Substitutions in a nanobody directed at a GIY-YIG nuclease family protein

The target was a GIY-YIG nuclease family protein from a Gammaproteobacteria bacterium.

Target sequence: MANYYLYILSSRHHRHLSIGVTPDLVTGIGNQRIMVSRRLRKKRVLQKLVYIETIDCVEEAVEREVELKRAPRNQINKLVESVNPGWDSISLRELVAAGFSRS

Starting nanobody, numbered sequentially along the chain: QVQLQESGGGLVQAGGSLRLSCAASGTIKITYLIGWYRQAPGKEREFVATITLVGIINYADSVKGRFTISRDNAKNTVYLQMNSLKPEDTAVYYCAVSDPVRGTEPYWGQGTQVTVSS

Backbone model:
């Protein structure tokens, strides 16, 4: 069965957040970083991966993404801080080694 | 359903070390906090340390620099290395798994006694 990941990328000081959904964390986050960098003409604007959750099916993943994109920013901050109070950057390399990506 | 089994408690002299282990079975989600709480007689249960599947670690101020939490992914086991132990560390140590995203009740282990003698 395919898993989906909802993830949140953050700028260095957490002023900008990007929420995405992907079946493959490495490919999906990489593509999103490229798109944002081109749009803003700045490299590594959304460098920090600060939150991930696994979702079992695509319908739930889409619903969760819409829910979070509509939520007030303080609700998103609380969600991130519930797991990652220090807003530490999560290593994609360690995620792949731990088996959280299938590509 | 997560099941937890603690081990490694015991009696140790002040300044000594112990390593606690918590073997988890069942599905552990990426948002789960896995870690240790302790309860001394007559006191409320207090947070000690947590770790996530992706390596996010948090410590209580009272144990920073003395305790180290770690994970063995292959064994699905979380460890608490306790160094420079003090009599104030005497407590029952509980392994716990919580899901802060859903806010449900944590899964608790049975606890393991740590006694630090002067």
């Amino acid at each position: 069965m395919a898993n989906y990941y909802l993830y949140i990328l953050s700028s260095r000081h957490h002023r900008h957040l990007s929420i995405g959904v992907t079946p493959d964390l490495v490919t999906g986050i990489g593509n999103q970083r490229i798109m944002v960098s081109r749009r803003l003409r700045k490299k590594r604007v959304l460098q920090k991966l600060v939150y991930i959750e696994t979702i079992d099916c695509v319908e739930e993943a889409v619903e969760r993404e819409v829910e979070l994109k509509r939520a007030p920013r303080n609700q998103i901050n609380k969600l991130v801080e519930s797991v990652n109070p220090g807003w530490d950057s999560i290593s994609l390399r360690e995620l792949v080694a731990a088996g959280f990506s299938r590509s | 359903q997560v099941q937890l089994q603690e081990s490694g408690g015991g009696l140790v002299q002040a300044g000594g070390s112990l390593r606690l282990s918590c073997a988890a079975s069942g599905t552990i989600k990426i948002t789960y906090l896995i870690g240790w709480y302790r309860q001394a007689p007559g006191k409320e249960r207090e947070f000690v340390a947590t770790i996530t599947l992706v390596g996010i670690i948090n410590y209580a101020d009272s144990v920073k620099g003395r305790f180290t939490i770690s994970r063995d992914n292959a064994k699905n086991t979380v460890y608490l290395q306790m160094n420079s132990l003090k009599p104030e560390d005497t407590a029952v140590y509980y392994c716990a798994v919580s899901d802060p995203v859903r806010g449900t009740e944590p899964y608790w282990g049975q606890g393991t006694q740590v006694t630090v003698s002067s």

All structures and binding effects described here were predicted computationally rather than measured.

The first trial applied I56N+N58Y+V101Y to the starting design. In CDR2, I56 lay against target N84 and I90 and N58 against target P85, while V101 in CDR3 met target Y51 and L79. According to the model, these substitutions likely diminished binding greatly, and the starting design remained the current lead. The variant could not be placed reliably on the target. Asparagine may have suited target I90 poorly, or either tyrosine may have been too bulky.

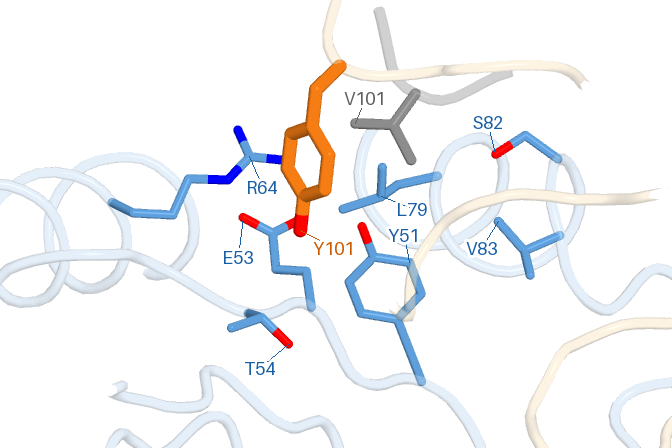
V101Y overlaid on the earlier design's pose near target Y51 and L79, with the old side chain gray, the new one orange and target residues blue. Dashes in these pictures mark polar contacts in a single prediction; a bond that most other predictions lack is treated as absent in the text.

Trial 2 tested I30N+V54Y+P100N. I30 in CDR1 contacted target I52, E53 and F100, V54 in CDR2 contacted target I90 and L95, and P100 in CDR3 rested on target S82 and V83. Compared with the current lead, the variant's predicted binding was judged far worse. No dependable pose emerged, possibly because all three substitutions brought polar groups into largely nonpolar contacts.

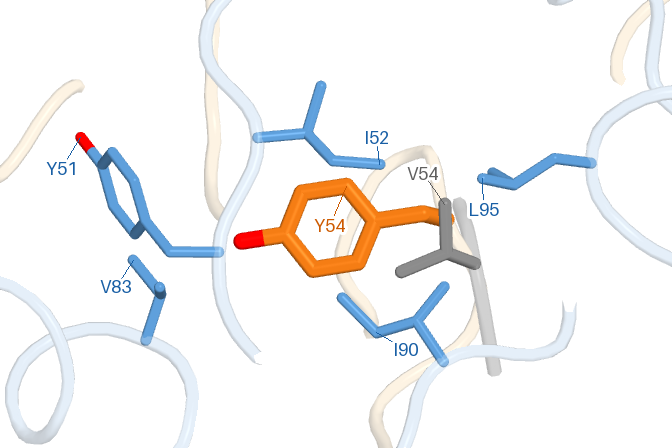
V54Y beside target I52, V83, I90 and L95.

Trial 3 introduced L53V+V54I+V101T. L53 in CDR2 touched target F100, V54 touched target I90 and L95, and V101 touched target Y51 and L79. With these substitutions in place, predicted binding was much weaker than for the current lead. The pose was uncertain despite the modest chemical changes, suggesting that the starting fit depended on precise side-chain shape.

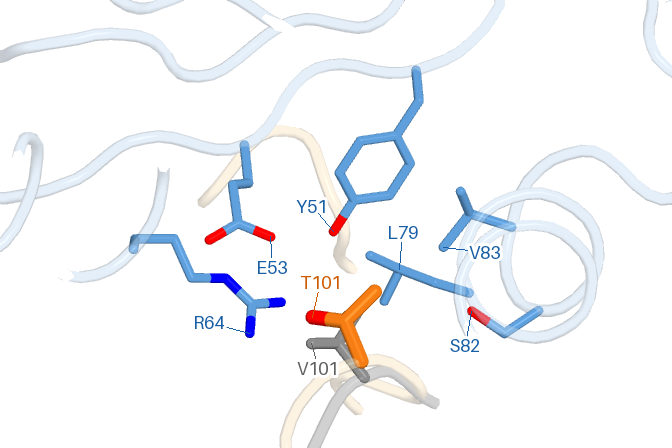
V101T beside target Y51, L79 and S82.

Trial 4 altered CDR2 with T52F+V54M+I56L. T52 only grazed target V83, while V54 and I56 flanked target I90. The model indicated that the combination likely reduced binding sharply. It gave no reliable placement. All three replacements were hydrophobic, so bulk or the loss of β-branching was a likelier cause than polarity.

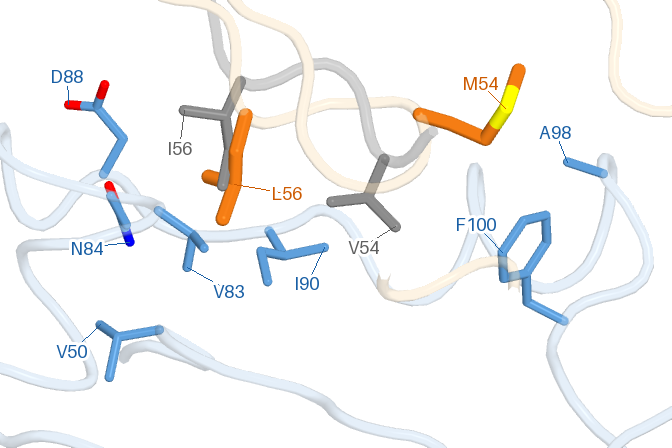
I56L and V54M near target N84, I90 and F100.

Trial 5 made T31S+L33Q+I56G. In CDR1, T31 lay against target Y51 and E53 and L33 against target V83, while I56 covered target N84 and I90. The variant's modelled binding was judged worse than the current lead's. Its position on the target was unresolved. Each substitution removed nonpolar surface, which plausibly left less to bury on binding.

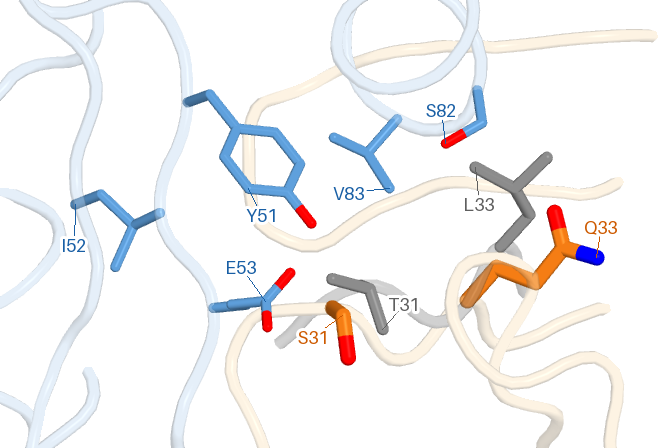
T31S and L33Q near target Y51, E53 and V83.

Trial 6 combined I30V+I56V+N58D. I30 sat against target I52, E53 and F100, I56 against target N84 and I90, and N58 against target P85. With this combination, binding was expected to be far weaker than for the current lead. No clear pose was found. Each valine was one carbon shorter than its predecessor, and the aspartate added a charge near target D88, so poorer packing or repulsion could have contributed.

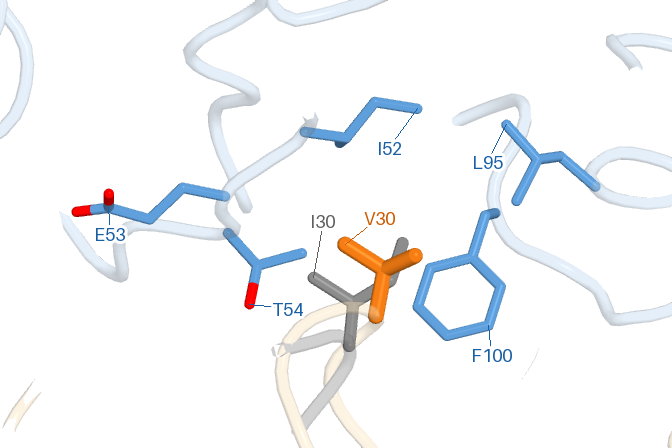
I30V beside target I52, E53 and F100.

Trial 7 examined I30Y+V54W+I56Y. I30 touched target I52, E53 and F100, V54 touched target I90 and L95, and I56 touched target N84 and I90. By the model's account, these substitutions likely weakened binding severely. The variant had no trustworthy pose. Aromatic rings can bury more surface, but only where there is room, and these sites may have offered too little.

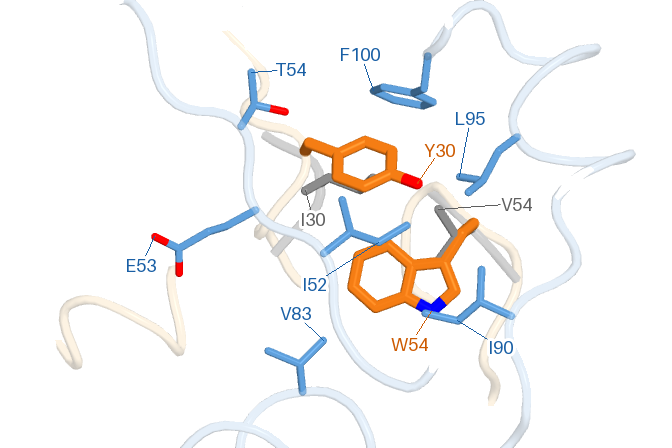
I30Y and V54W overlaid on the earlier design's pose near target I52, I90, L95 and F100.

Trial 8 changed CDR1 with T31I+L33G+I34M. T31 met target Y51 and E53, L33 met target V83, and I34 had no consistent contact. Against the current lead, predicted binding was rated much worse. The binding mode was undefined. Isoleucine removed a hydroxyl near target E53 and glycine made the loop more flexible, either of which might have mattered.

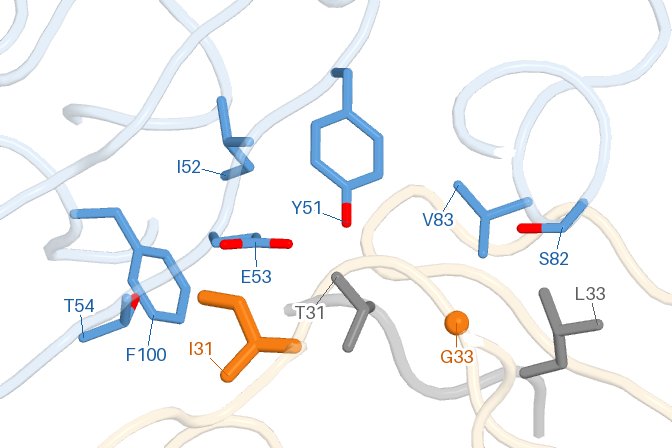
T31I and L33G near target Y51, E53 and V83.

Trial 9 tested I30L+Y32I+L33R in the same loop. I30 contacted target I52, E53 and F100, and L33 contacted target V83, whereas Y32 did not steadily touch the target. With these substitutions present, modelled binding fell far below that of the current lead. No convincing complex formed. Arginine may have been a poor replacement for a leucine resting on valine, or the other changes may have reshaped the loop.

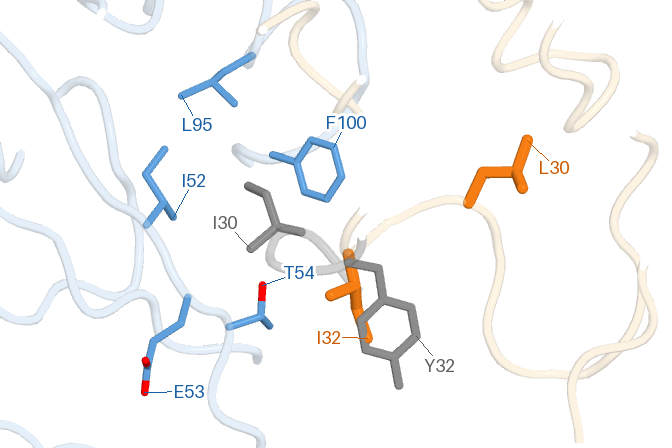
I30L and Y32I overlaid on the earlier design's pose near target I52, E53 and F100.

Trial 10 introduced L33E+V54I+I56L. L33 rested on target V83, V54 on target I90 and L95, and I56 on target N84 and I90. The model suggested that this set likely lowered binding greatly. The pose was again unreliable. A carboxylate beside target V83 would be costly to bury, although both CDR2 substitutions had also appeared in earlier unfavorable variants.

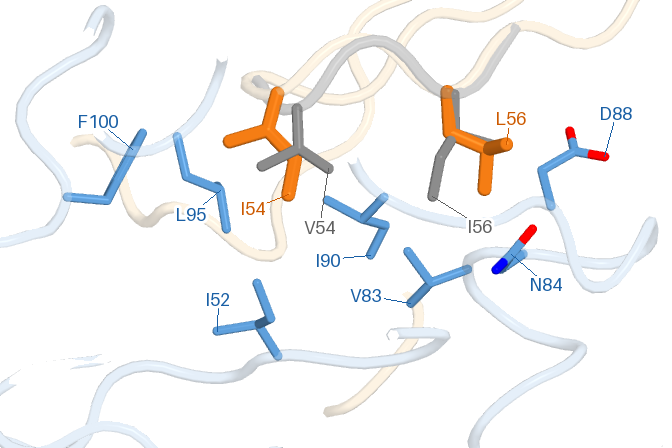
V54I and I56L overlaid on the earlier design's pose near target N84, I90 and L95.

Trial 11 made L33V+N58Y+P100I. L33 and P100 shared target V83, P100 also reached target S82, and N58 touched target P85. The variant's computed binding was judged far poorer than the current lead's. The model could not settle on its placement. Losing proline may have loosened CDR3 just as the shorter valine reduced cover of target V83.

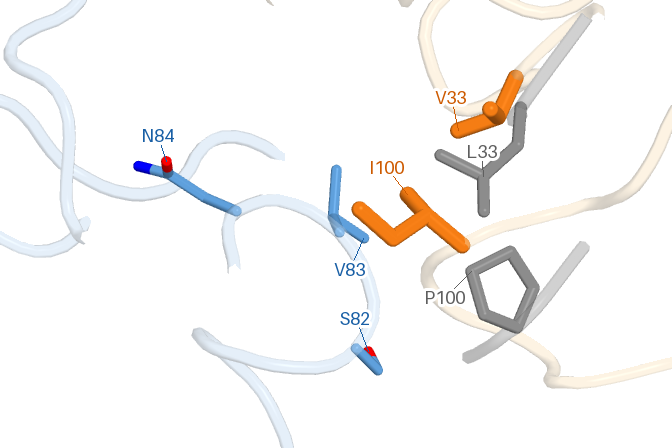
P100I and L33V overlaid on the earlier design's pose near target S82, V83 and N84.

Trial 12 combined I30R+N58D+V101I. I30 lay against target I52, E53 and F100, N58 against target P85, and V101 against target Y51 and L79. With these changes, predicted binding was much weaker than for the current lead. No firm pose resulted. Arginine could in principle pair with target E53, but it may have fitted poorly between the hydrophobic neighbors.

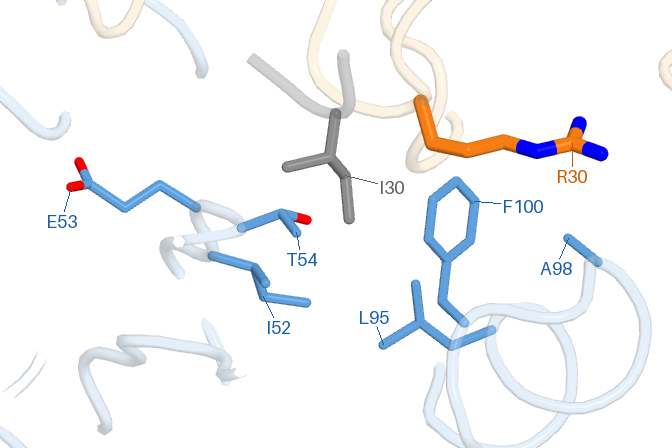
I30R overlaid on the earlier design's pose near target I52, E53 and F100.

Trial 13 examined T31E+L53F+I56D. T31 contacted target Y51 and E53, L53 contacted target F100, and I56 contacted target N84 and I90. According to the model, these substitutions likely impaired binding heavily. The arrangement of the complex was uncertain. The two new carboxylates would lie near target E53 and D88, making repulsion a reasonable explanation.

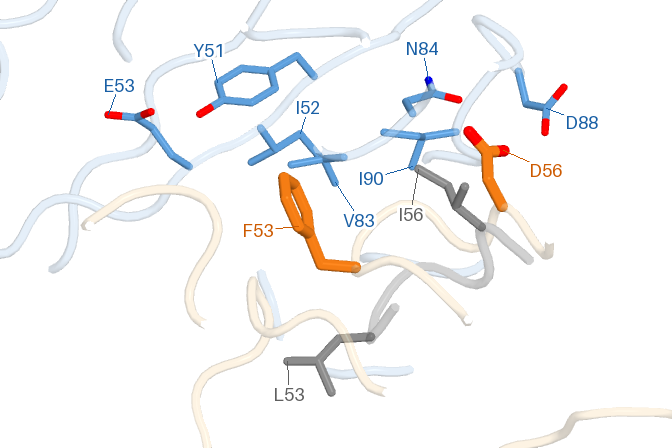
I56D and L53F overlaid on the earlier design's pose near target I52, N84, D88 and I90.

Trial 14 tested T31N+T52V+G55T. T31 lay against target Y51 and E53, T52 brushed target V83, and G55 in CDR2 made no lasting contact. The variant's predicted binding was judged far better, and it became the current lead. N31 touched target E53 and hydrogen-bonded to the backbone of target T54, V52 sat against target V83, and T55 reached target E94.

The pose also shifted. Binder K29 gained a contact with target T54 and a salt bridge with target D56, and the backbone of binder I30 hydrogen-bonded to target T54. Meanwhile, binder L33 left target V83, and binder V54 and I56 left target I90. The new polar bonds probably anchored CDR1 along the target's strand, while valine matched the nonpolar target V83 better than threonine had. No substitution could be credited alone.

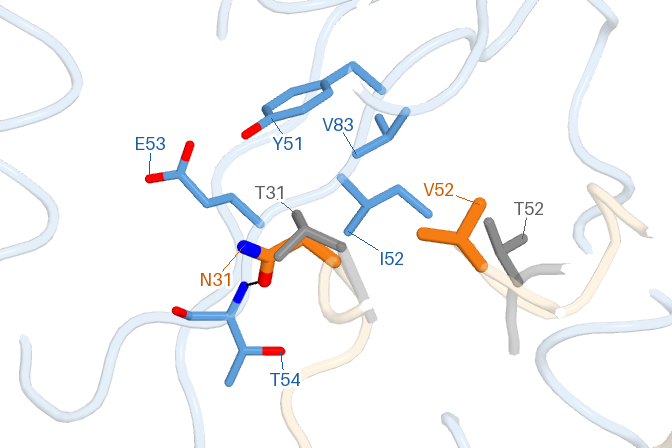
T31N and T52V near target E53, T54 and V83.

Trial 15 applied L53M+T55V+I56V to this new lead. L53 now lay against target I52, V83 and I90, T55 against target E94, and I56 against target N84. With these substitutions in place, predicted binding was weaker than for the current lead. M53 additionally reached target Y51 and N84, V55 added target I90, and V56 kept target N84, but binder V101 lost target L79. Broader CDR2 contact may have come at the expense of CDR3, and valine offered target E94 no hydroxyl.

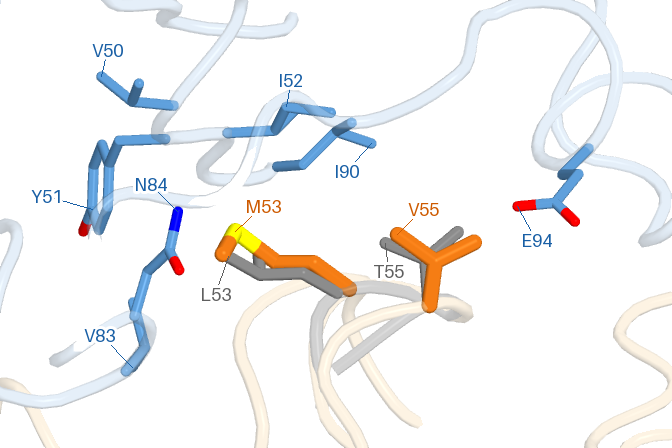
L53M and T55V near target I52, V83, I90 and E94.

Trial 16 introduced N31R+L53Y+V101T. N31 touched target E53 and bonded to the target T54 backbone, L53 contacted target I52, V83 and I90, and V101 met target L79. The model indicated that the combination likely diminished binding. Y53 kept leucine's contacts, added target Y51 and hydrogen-bonded to the target I52 backbone, and T101 retained target L79. However, R31 only skimmed the surface, and binder K29 and I30 lost their links to target T54. Loosening of the CDR1 anchor probably outweighed the new bond.

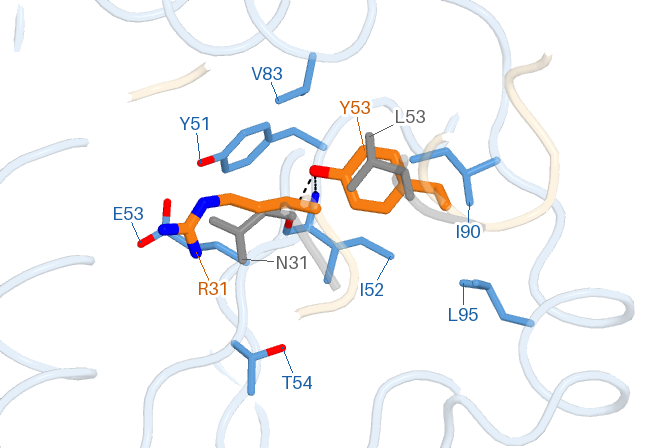
L53Y and N31R near target Y51, I52, E53 and T54.

Trial 17 made Y32H+L33R+I34V in CDR1, where none of the three residues consistently touched the target in the current lead. The variant's predicted binding was judged better, and all three substitutions were carried forward. R33 hydrogen-bonded to the backbone of target S82, and binder P100 gained contact with that residue, while H32 and V34 remained without steady contacts. L33R had also been part of the unfavorable trial 9. The shifted pose may have freed position 33 for a long hydrogen-bond donor, although the accompanying substitutions differed too.

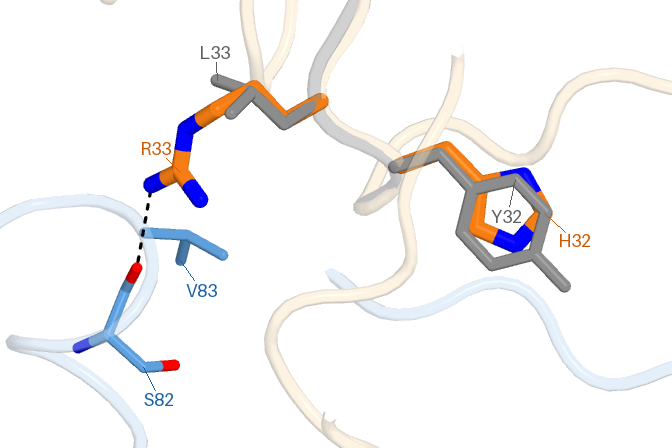
L33R and Y32H near target S82 and V83.

Trial 18 combined K29D+R33Y+V52L. K29 touched target T54 and paired with target D56, R33 bonded to the target S82 backbone, and V52 rested on target V83. With this combination, binding was expected to be far weaker than for the current lead. No reliable pose was obtained. Aspartate presumably turned attraction to target D56 into repulsion, while tyrosine may have missed the backbone bond and leucine crowded target V83.

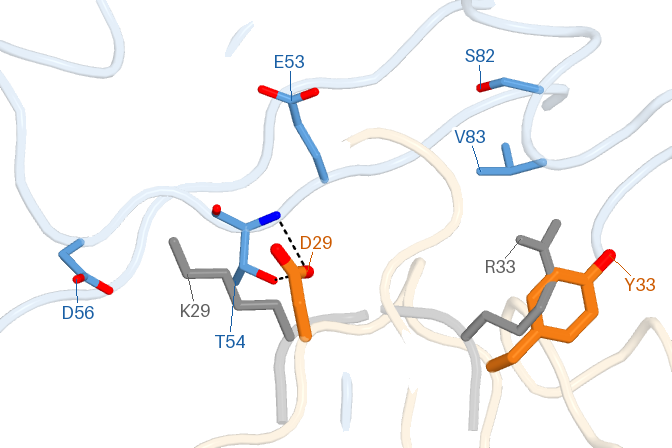
K29D and R33Y near target T54, D56 and S82.

Trial 19 tested K29R+N31S+L53Q. K29 engaged target T54 and D56, N31 engaged target E53 and the T54 backbone, and L53 lay against target I52, V83 and I90. By the model's account, these substitutions likely reduced binding greatly. R29 kept the salt bridge but not the target T54 contact, and S31 made only glancing contacts. Q53 retained leucine's partners and bonded to the target I52 backbone. Binder I30 lost its bond to target T54, binder V54 lost target A98, and binder P100 lost target S82. As in trial 16, a new bond at position 53 apparently could not offset a weakened CDR1 anchor.

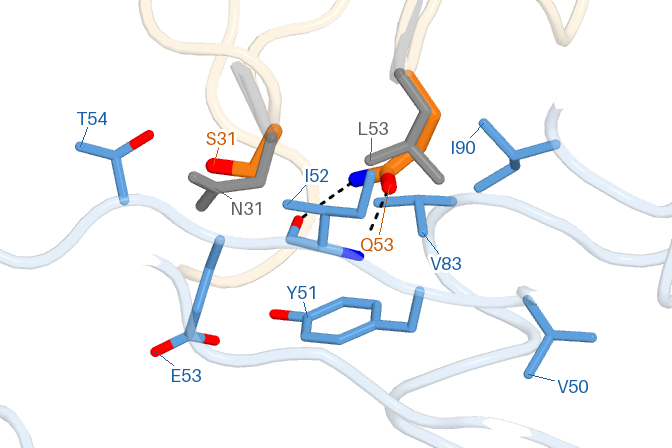
L53Q and N31S near target I52, E53, V83 and I90.

The best design overall was that of trial 17, carrying T31N+Y32H+L33R+I34V+T52V+G55T. Its interface was modelled with confidence, and its predicted binding was far better than that of the starting design.

Final sequence: QVQLQESGGGLVQAGGSLRLSCAASGTIKINHRVGWYRQAPGKEREFVATIVLVTIINYADSVKGRFTISRDNAKNTVYLQMNSLKPEDTAVYYCAVSDPVRGTEPYWGQGTQVTVSS

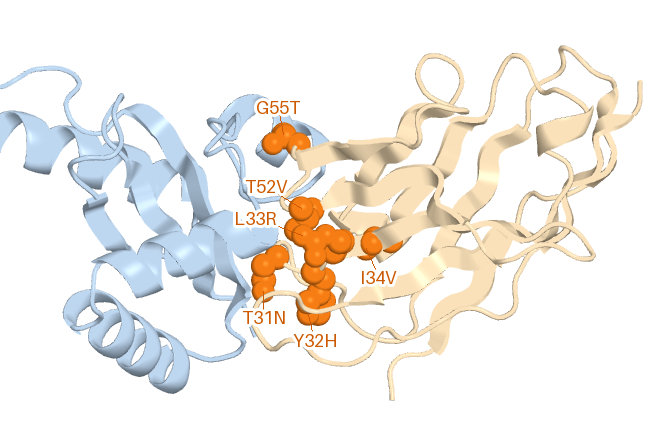
The final complex, with the target pale blue, the binder pale orange and side chains that differ from the start shown as orange spheres.

The predictions favored a binder that combined polar anchoring with compact hydrophobic packing. In CDR1, they favored lysine at 29 to pair with target D56, isoleucine at 30 against target I52, E53 and F100, and asparagine at 31. Both the N31 side chain and the I30 backbone hydrogen-bonded to target T54. In the shifted pose, arginine at 33 added a bond to the target S82 backbone.

In CDR2, the preferred side chains were mostly aliphatic: valine at 52 on target V83, leucine at 53 among target I52, V83 and I90, and valine at 54 against target L95, A98 and F100. Threonine at 55 met target E94, and isoleucine at 56 met target N84. In CDR3, P100 covered target S82 and V83, and V101 covered target L79. The framework also contributed, with binder R71 and N73 against target F100 and N73 hydrogen-bonding to the backbone of target A98 and G99.

The predictions disfavored variants that placed acidic residues near the target's carboxylates, put aromatic rings at the aliphatic CDR2 positions, or gained CDR2 contacts while losing the bonds to target T54. Because every trial changed three residues together, these preferences were inferred from combinations rather than established for single positions.